Designing a minibinder against Treponema hemerythrin

The target is a hemerythrin from an unclassified Treponema, and the sequence used here may be a single domain of the protein. The binding site lies almost entirely on its helices, where hydrophobic side chains sit among polar and charged ones. A minibinder of 63 residues meets this surface with two helices of its own.

Target sequence: MAFIEWSEQFSVDIASIDEQHRHLVELINKLHGAMMAKESHLVLDEIINELIAYTFVHFNTEEEFFSQFGYPEAENHMTEHRQFIEKVDSFHRDFVAKKIGVSVGILDFLTDWLKSHILNRDKAYGPFLRANMA

Starting binder: SMSRPEIRVMLAILAGFLAMTAYFERRLEDNDDDDRSRRLRRAFRRLAEYNRELFRRLLRELQ

Predicted complex (target, then binder):
Amino acid sequence: MAFIEWSEQFSVDIASIDEQHRHLVELINKLHGAMMAKESHLVLDEIINELIAYTFVHFNTEEEFFSQFGYPEAENHMTEHRQFIEKVDSFHRDFVAKKIGVSVGILDFLTDWLKSHILNRDKAYGPFLRANMA
Amino acid sequence: SMSRPEIRVMLAILAGFLAMTAYFERRLEDNDDDDRSRRLRRAFRRLAEYNRELFRRLLRELQ
């Protein structure tokens, strides 16, 4: 059973965004599985780099949609993106320096942040973007 | 399935990412970076391969 199960409640009814959200869930599950399997620091770092890189791609995708269609709450949304990037960057630097490992606490943070962001921020833009793309 | 306006936005985003990745690959061979930066760039390179396939697929859907 996967650590995070995808559910229709996460859908924002924009296919490209839903696909990216599914992939983020998949990457968190991959990191969880690697931690539970006690994979090496190098293997864990590779997955963390995949997650960071894809997070950048995903946030840039949303922000480009906001820019092209003039989403009124874009600045608040982008502030949450910057705050998350800062926290993940800080974690990653400490991880690479071997000051910390991948823990249940880190995985709970990533999971809770992603679920809350999708349910509270991303779902809010769905109707706006769909109407303006029609 | 995606609407045509959504596909057009995604194609523009993907084209920008692919161009940026190709530019960085040419430039970064000339610069030594720490291990953290090098590993992150490798992850972006793998994403470029994935994004190239996605770009081709979406382009076919517009046709």
């Amino acid at each position: 059973m996967a650590f995070i199960e995808w559910s229709e409640q996460f859908s924002v009814d924009i296919a490209s965004i839903d696909e990216q959200h599914r992939h983020l869930v998949e990457l968190i599950n991959k990191l969880h599985g690697a931690m539970m399997a006690k994979e090496s620091h190098l293997v864990l770092d590779e997955i963390i780099n995949e997650l960071i890189a894809y997070t950048f791609v995903h946030f840039n995708t949303e922000e480009e949609f906001f820019s092209q269609f003039g989403y009124p709450e874009a600045e608040n949304h982008m502030t949450e993106h910057r705050q998350f990037i800062e926290k993940v960057d800080s974690f990653h630097r400490d991880f690479v320096a071997k000051k910390i490992g991948v823990s249940v606490g880190i995985l709970d943070f990533l999971t809770d942040w992603l679920k809350s962001h999708i349910l509270n921020r991303d779902k809010a833009y769905g109707p706006f973007l769909r109407a303006n793309m029609a | 399935s995606m609407s045509r306006p959504e596909i057009r936005v995604m194609l523009a985003i993907l084209a920008g990412f692919l161009a940026m990745t190709a530019y960085f690959e040419r430039r970064l061979e000339d610069n030594d970076d720490d291990d953290r930066s090098r590993r992150l760039r490798r992850a972006f390179r793998r994403l470029a391969e994935y994004n190239r396939e996605l770009f081709r697929r979406l382009l076919r859907e517009l046709q």

All structures and outcomes described here are computational predictions, not measurements. Each mutant is made from, and compared with, the current lead, which at first is the starting binder. Substitutions always refer to binder residues.

1. How does Pro5Arg affect the predicted favourability of binding? Prediction: it goes down sharply. In the binder's first helix, Pro5 only grazes target Met133, yet with arginine there the binder cannot be placed reliably. Proline is compact and restricts the backbone, so the start of this helix may suit it better than a long, flexible, charged residue.

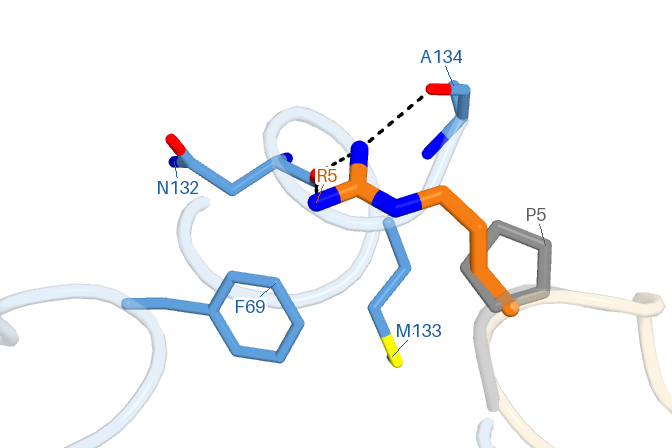
Pro5Arg near target Phe69, Asn132, Met133 and Ala134, with the old side chain in gray, the new one in orange and target residues in blue. Dashes in these pictures mark polar contacts in a single prediction; some don't hold up in repeat predictions, and the text doesn't count them.

2. Would ordering Phe24Gln be expected to give a better binder? Prediction: yes, a better one, and it becomes the current lead. Neither side chain at this first-helix position keeps in contact with the target, and binder Met10 loses its packing against target Phe65. Trading an aromatic ring for a polar amide helps, but the contacts do not explain why.

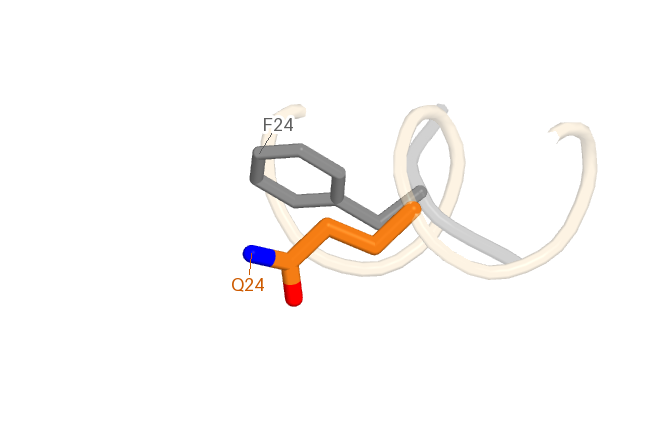
Phe24Gln, with no target residue near enough to be drawn.

3. In the model, does Glu6Asp tighten or loosen the complex? Prediction: it loosens it greatly, leaving no dependable binding arrangement. Glu6, in the first helix, hydrogen-bonds to the backbone of target Ala15 and Ser16 and to the Ser16 side chain, while lying against target Ile14, Phe65 and Met133. Aspartate keeps the charge but is one methylene shorter, so it probably cannot reach the same partners.

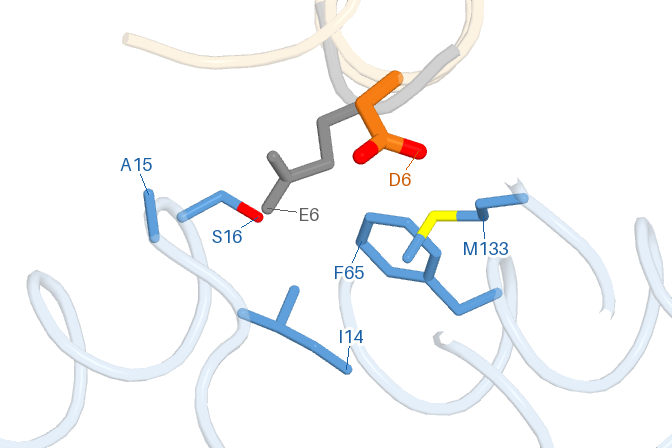
Glu6Asp overlaid on the earlier design's pose, beside target Ile14, Ala15, Ser16, Phe65 and Met133.

4. After Arg46Gln, is the binder predicted to attach better than before? Prediction: no, far less well, and its position becomes uncertain. Arg46, in the second helix, forms a salt bridge with target Glu50 in the starting design, but in the current lead it merely brushes target Glu46. Losing a positive charge near these acidic residues may matter, though so faint a contact hardly explains so large a loss.

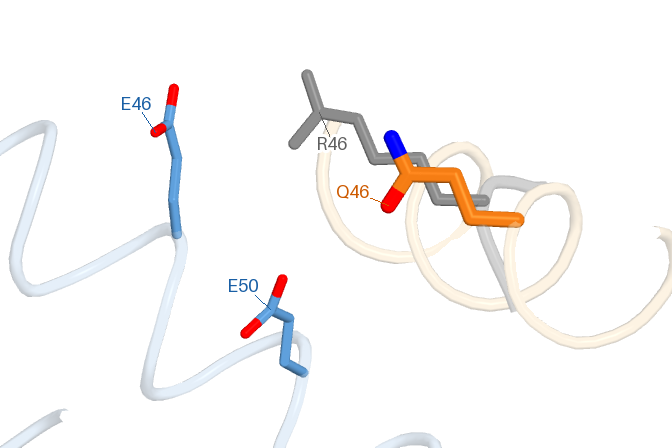
Arg46Gln with target Glu46 and Glu50.

5. With Phe44Arg, would the modelled binder hold the target more firmly? Prediction: no, much less firmly. Phe44, in the second helix, rests against target Ala53 and Phe56, whereas the mutant finds no convincing fit. A methyl group and an aromatic ring suit a nonpolar partner, and they probably offer too little compensation for stripping water from a charged arginine.

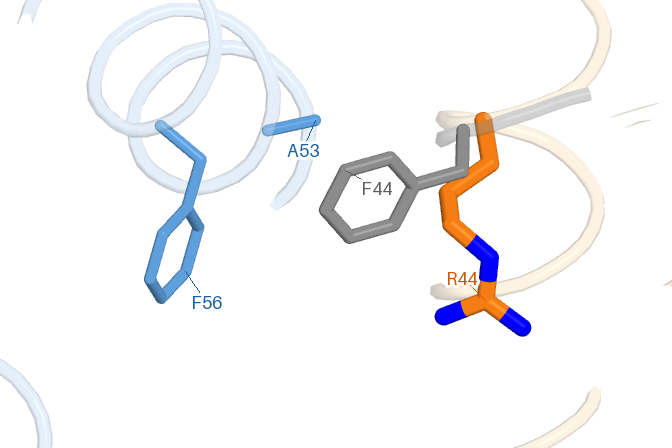
Phe44Arg with target Ala53 and Phe56.

6. What happens to the computed favourability of binding with Arg46Met? Prediction: it falls steeply. The light touch of binder Arg46 on target Glu46 gives way to a complex with no well-defined arrangement. Methionine is long and flexible like arginine, but neutral like glutamine, which suggests that length alone is no substitute for the charged tip.

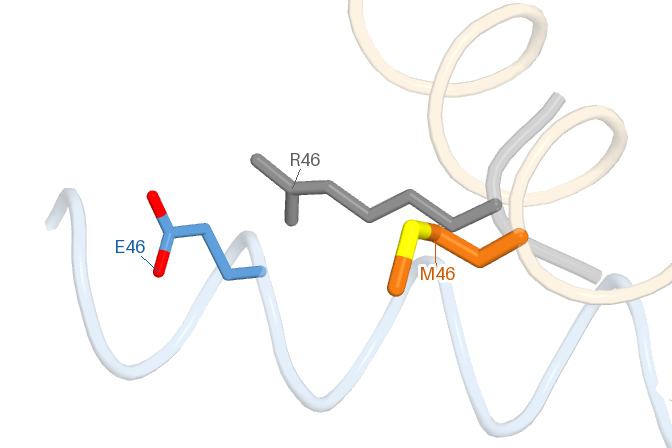
Arg46Met with target Glu46.

7. Is Ala43Arg expected to give a better binder than the current lead? Prediction: no, a much worse one, with no reliable placement on the target. Ala43, in the second helix, sits against target Asn49. Its small methyl group lets the helices approach closely, and arginine probably needs more room than this spot offers.

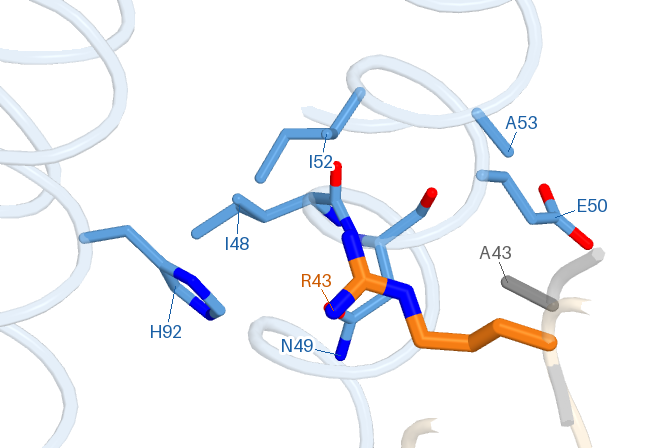
Ala43Arg overlaid on the earlier design's pose, among target residues including Asn49, Glu50, Ile52 and Ala53.

8. Does Leu40Tyr/Ala43Leu tighten or loosen the modelled complex? Prediction: it loosens it severely. In the lead's second helix, Leu40 nestles against target Asn49 and Ile52, and Ala43 also meets Asn49. With both enlarged, no trustworthy binding geometry emerges. Crowding is a plausible cause and agrees with Ala43Arg, but the loss cannot be assigned to either substitution alone.

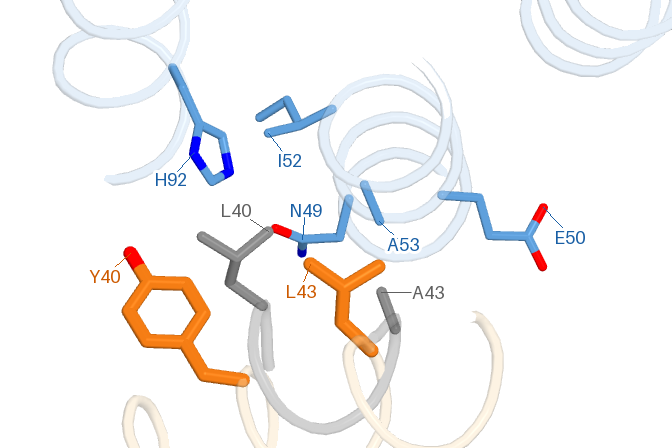
Leu40Tyr/Ala43Leu overlaid on the earlier design's pose, near target Asn49, Ile52, Ala53 and His92.

9. Does the binder attach better in the model after Glu6Arg? Prediction: no, far less well, and it has no settled position. Glu6 accepts hydrogen bonds from target Ala15 and Ser16, while the arginine side chain is a bulkier donor of opposite charge. Together with Glu6Asp, this suggests that the site needs both an acceptor and the reach of glutamate.

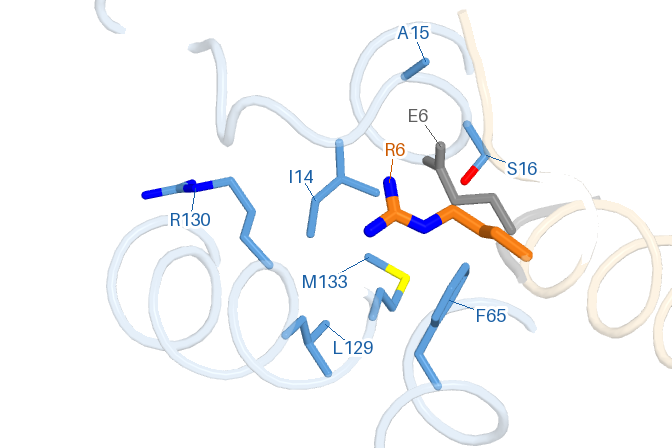
Glu6Arg overlaid on the earlier design's pose, near target Ile14, Ala15, Ser16, Phe65 and Met133.

10. Would Tyr50Arg/Asn51Glu give a firmer predicted hold on the target? Prediction: yes, a firmer one, and both second-helix substitutions join Phe24Gln in the current lead. Tyr50 has no lasting target contact, whereas Arg50 lies against target His23 and hydrogen-bonds to it. Position 51 stays peripheral, skimming target Val57 as asparagine and Tyr54 as glutamate. The binder also shifts: its Ile13 gains packing with target Ser16 and Phe65, and its Phe17 with target Gln20. Meanwhile, binder Met2 leaves target Ser16, and binder Glu6 loses its contact with target Ile14 and its bond to the Ala15 backbone. The new hydrogen bond may help, but neither substitution is tested alone.

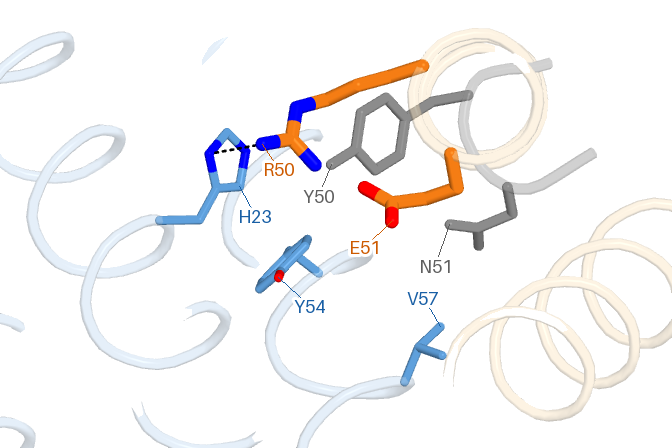
Tyr50Arg/Asn51Glu with target His23, Tyr54 and Val57.

11. How does the predicted favourability of binding respond to Ile13Thr? Prediction: it goes up greatly, and this mutant becomes the current lead. In the first helix, Ile13 contacts target Ser16 and Phe65, but the binder moves and Thr13 meets target Asn60 and Thr61 instead. A smaller side chain bearing a hydroxyl plausibly suits these polar neighbours. Binder Met2 and Glu6 regain target Ser16 and Ile14, respectively, and binder Pro5 settles against target Met133. In exchange, binder Phe17 leaves target Gln20 and Tyr54, and binder Met20 leaves target Val57. The gain may therefore reflect the whole rearrangement.

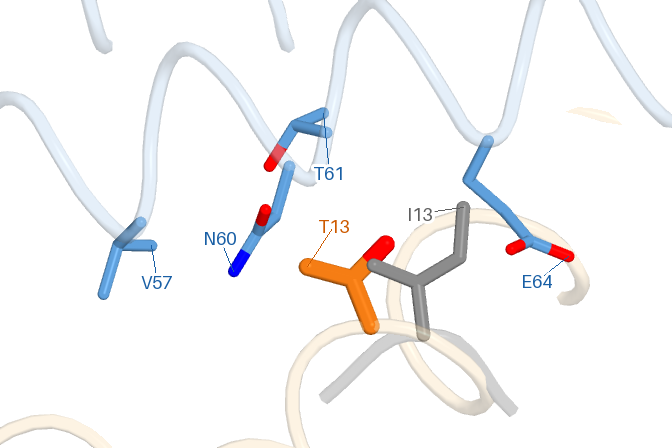
Ile13Thr with the old binder overlaid on the new pose, beside target Val57, Asn60, Thr61 and Glu64.

12. Would ordering Met20Val be expected to yield a better binder? Prediction: no, a far worse one. Met20 reaches from the first helix to target Phe56, while Val20 only just meets target Asn60. Binder Phe17 loses its contact with Phe56 as well. Valine is also hydrophobic, but it seems too short to cover that ring as flexible methionine does.

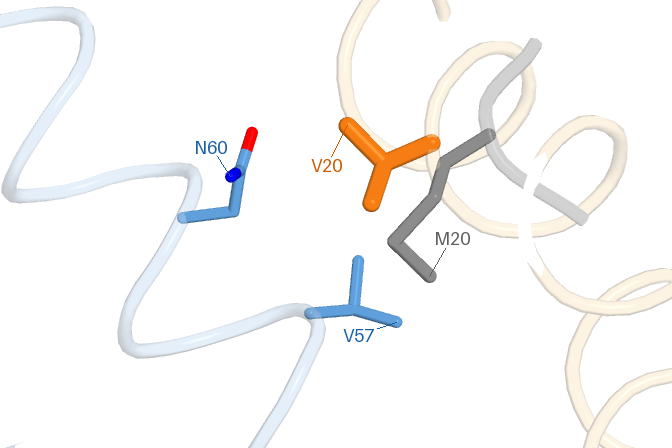
Met20Val with the old binder overlaid on the new pose, beside target Val57 and Asn60.

13. In the model, does Arg46His/Leu47Met tighten or loosen the complex? Prediction: it loosens it. Neither arginine nor histidine at binder position 46 holds a steady target contact here. Next to it in the second helix, Leu47 fits against target Ala53, Tyr54 and Val57, and Met47 keeps Ala53 and Tyr54 but loses Val57. Branched leucine may fill this patch better, although the change at position 46 could also contribute.

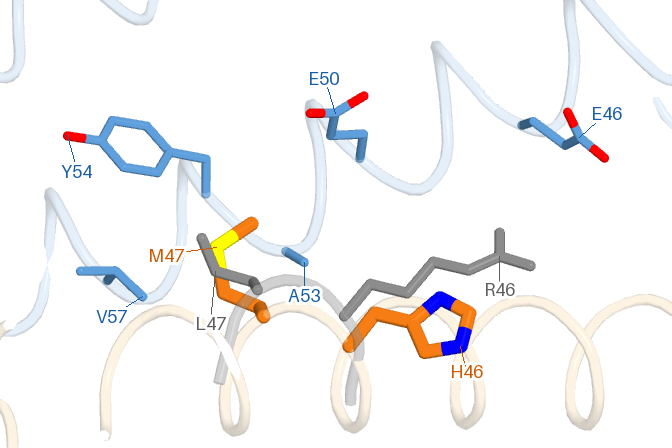
Arg46His/Leu47Met with target Glu46, Glu50, Ala53, Tyr54 and Val57.

14. After Val9Arg, is the binder expected to attach better? Prediction: no, much less well, with no clear way of docking. Val9, in the first helix, is tucked against target Glu64, Phe65 and Gln68. Arginine could in principle pair with Glu64, but the space beside Phe65 appears to favour a compact, nonpolar side chain.

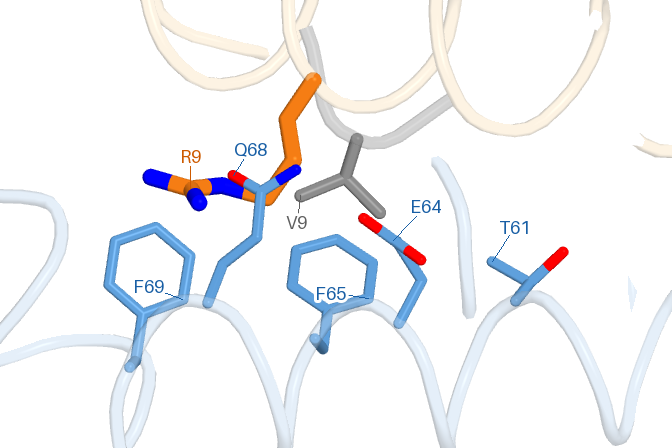
Val9Arg overlaid on the earlier design's pose, near target Glu64, Phe65, Gln68 and Phe69.

15. With Arg39Lys, would the modelled binder hold on more firmly? Prediction: no, about as firmly as before, so the current lead keeps Arg39. Both side chains form a salt bridge from the second helix to target Asp45. The positive charge seems to matter more here than the shape of the group carrying it.

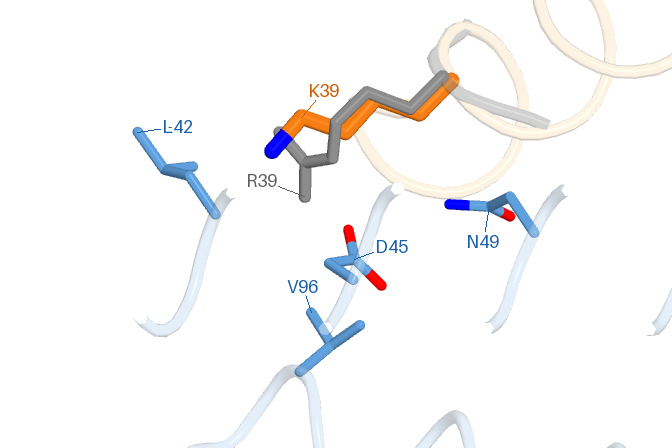
Arg39Lys with target Leu42, Asp45, Asn49 and Val96.

16. How does Pro5Arg, made this time in the current lead, affect the computed favourability of binding? Prediction: it again drops sharply. Pro5 rests on target Met133, and Arg5 keeps that contact while adding hydrogen bonds to the backbone of target Asn132 and Ala134. These contacts do not explain the loss. Both tests are consistent with proline helping to shape the start of the helix, and extra hydrogen bonds clearly do not guarantee a better design.

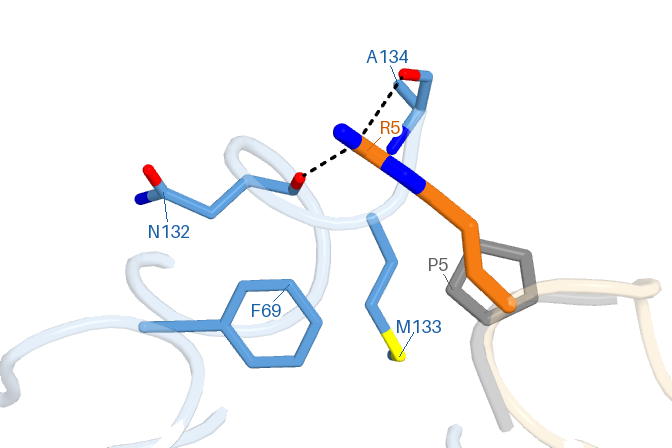
Pro5Arg with target Phe69, Asn132, Met133 and Ala134.

17. Is Phe17Ala predicted to make a better binder? Prediction: no, a much worse one. Phe17, in the first helix, covers target Phe56 and Val57, whereas alanine scarcely reaches Val57 and Asn60. Binder Met20 picks up target Val57, and binder Arg50 regains packing and a hydrogen bond with target His23. However, binder Pro5 loses target Met133, and binder Glu6 loses target Ile14 and a hydrogen bond to Ser16. Removing the ring probably leaves a hydrophobic gap and unsettles the start of the helix.

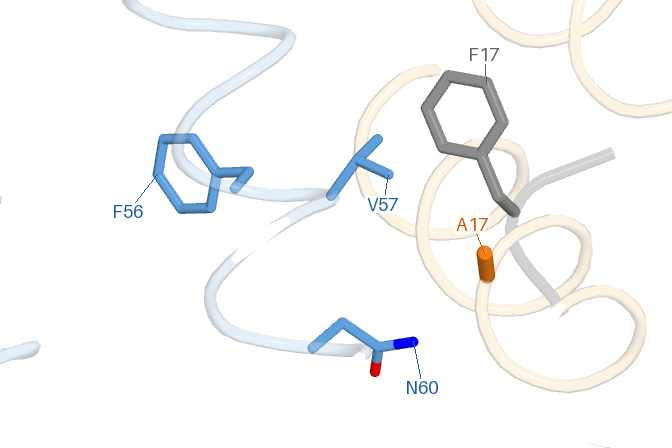
Phe17Ala with target Phe56, Val57 and Asn60.

18. Does Val9Arg/Met20Val tighten or loosen the modelled complex? Prediction: it loosens it greatly. In the current lead, Val9 meets target Glu64, Phe65 and Gln68, and Met20 meets target Phe56, but the mutant cannot be positioned with any certainty. Each substitution is very unfavourable alone, and neither rescues the other.

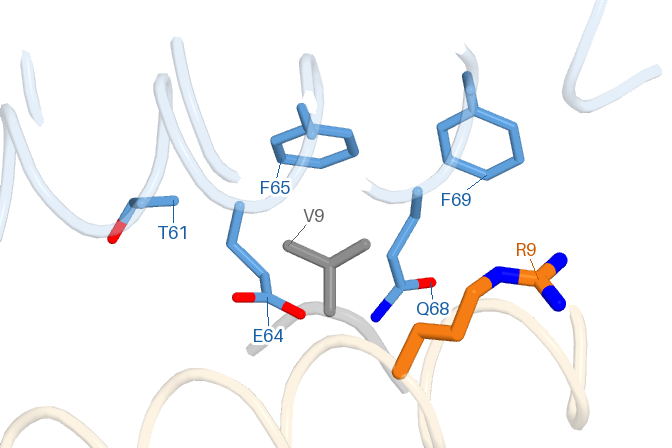
Val9Arg from the double mutant, overlaid on the earlier design's pose near target Glu64, Phe65, Gln68 and Phe69.

The best design overall is mutant 11, which carries Ile13Thr/Phe24Gln/Tyr50Arg/Asn51Glu and is predicted to bind far better than the starting design.

Final binder: SMSRPEIRVMLATLAGFLAMTAYQERRLEDNDDDDRSRRLRRAFRRLAERERELFRRLLRELQ

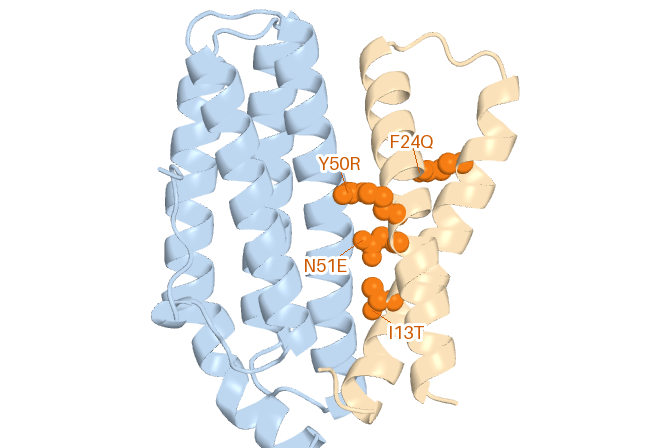
The whole final complex, with the target in pale blue, the binder in pale orange and the side chains that differ from the start as orange spheres.

What does this target want from a binder? On the binder's first helix, the predictions favour proline at position 5 and glutamate at 6, the latter reaching target Ala15 and Ser16 to form hydrogen bonds. They favour compact valine at 9 beside target Phe65, and small, polar threonine at 13 against target Asn60 and Thr61. Large hydrophobic side chains, phenylalanine at 17 and methionine at 20, cover the patch formed by target Phe56 and Val57.

On the second helix, the favoured design places Leu40 and small Ala43 against target Asn49, with hydrophobic Phe44 and Leu47 over the surface around target Ala53. Either arginine or lysine at 39 pairs with target Asp45. Binder Arg36 forms a salt bridge with target Asp89 and a hydrogen bond to His92, although no mutant tests its importance. The predictions also favour binder Gln24, Arg46 and the Arg50/Glu51 pair, even though none holds a steady target contact in the final model.

The changes to avoid, according to the predictions, are shortening the side chains at binder positions 6, 17 and 20, putting arginine at 5, 6, 9, 43 or 44, enlarging 40 and 43 together, and replacing Arg46 with a neutral residue such as glutamine or methionine.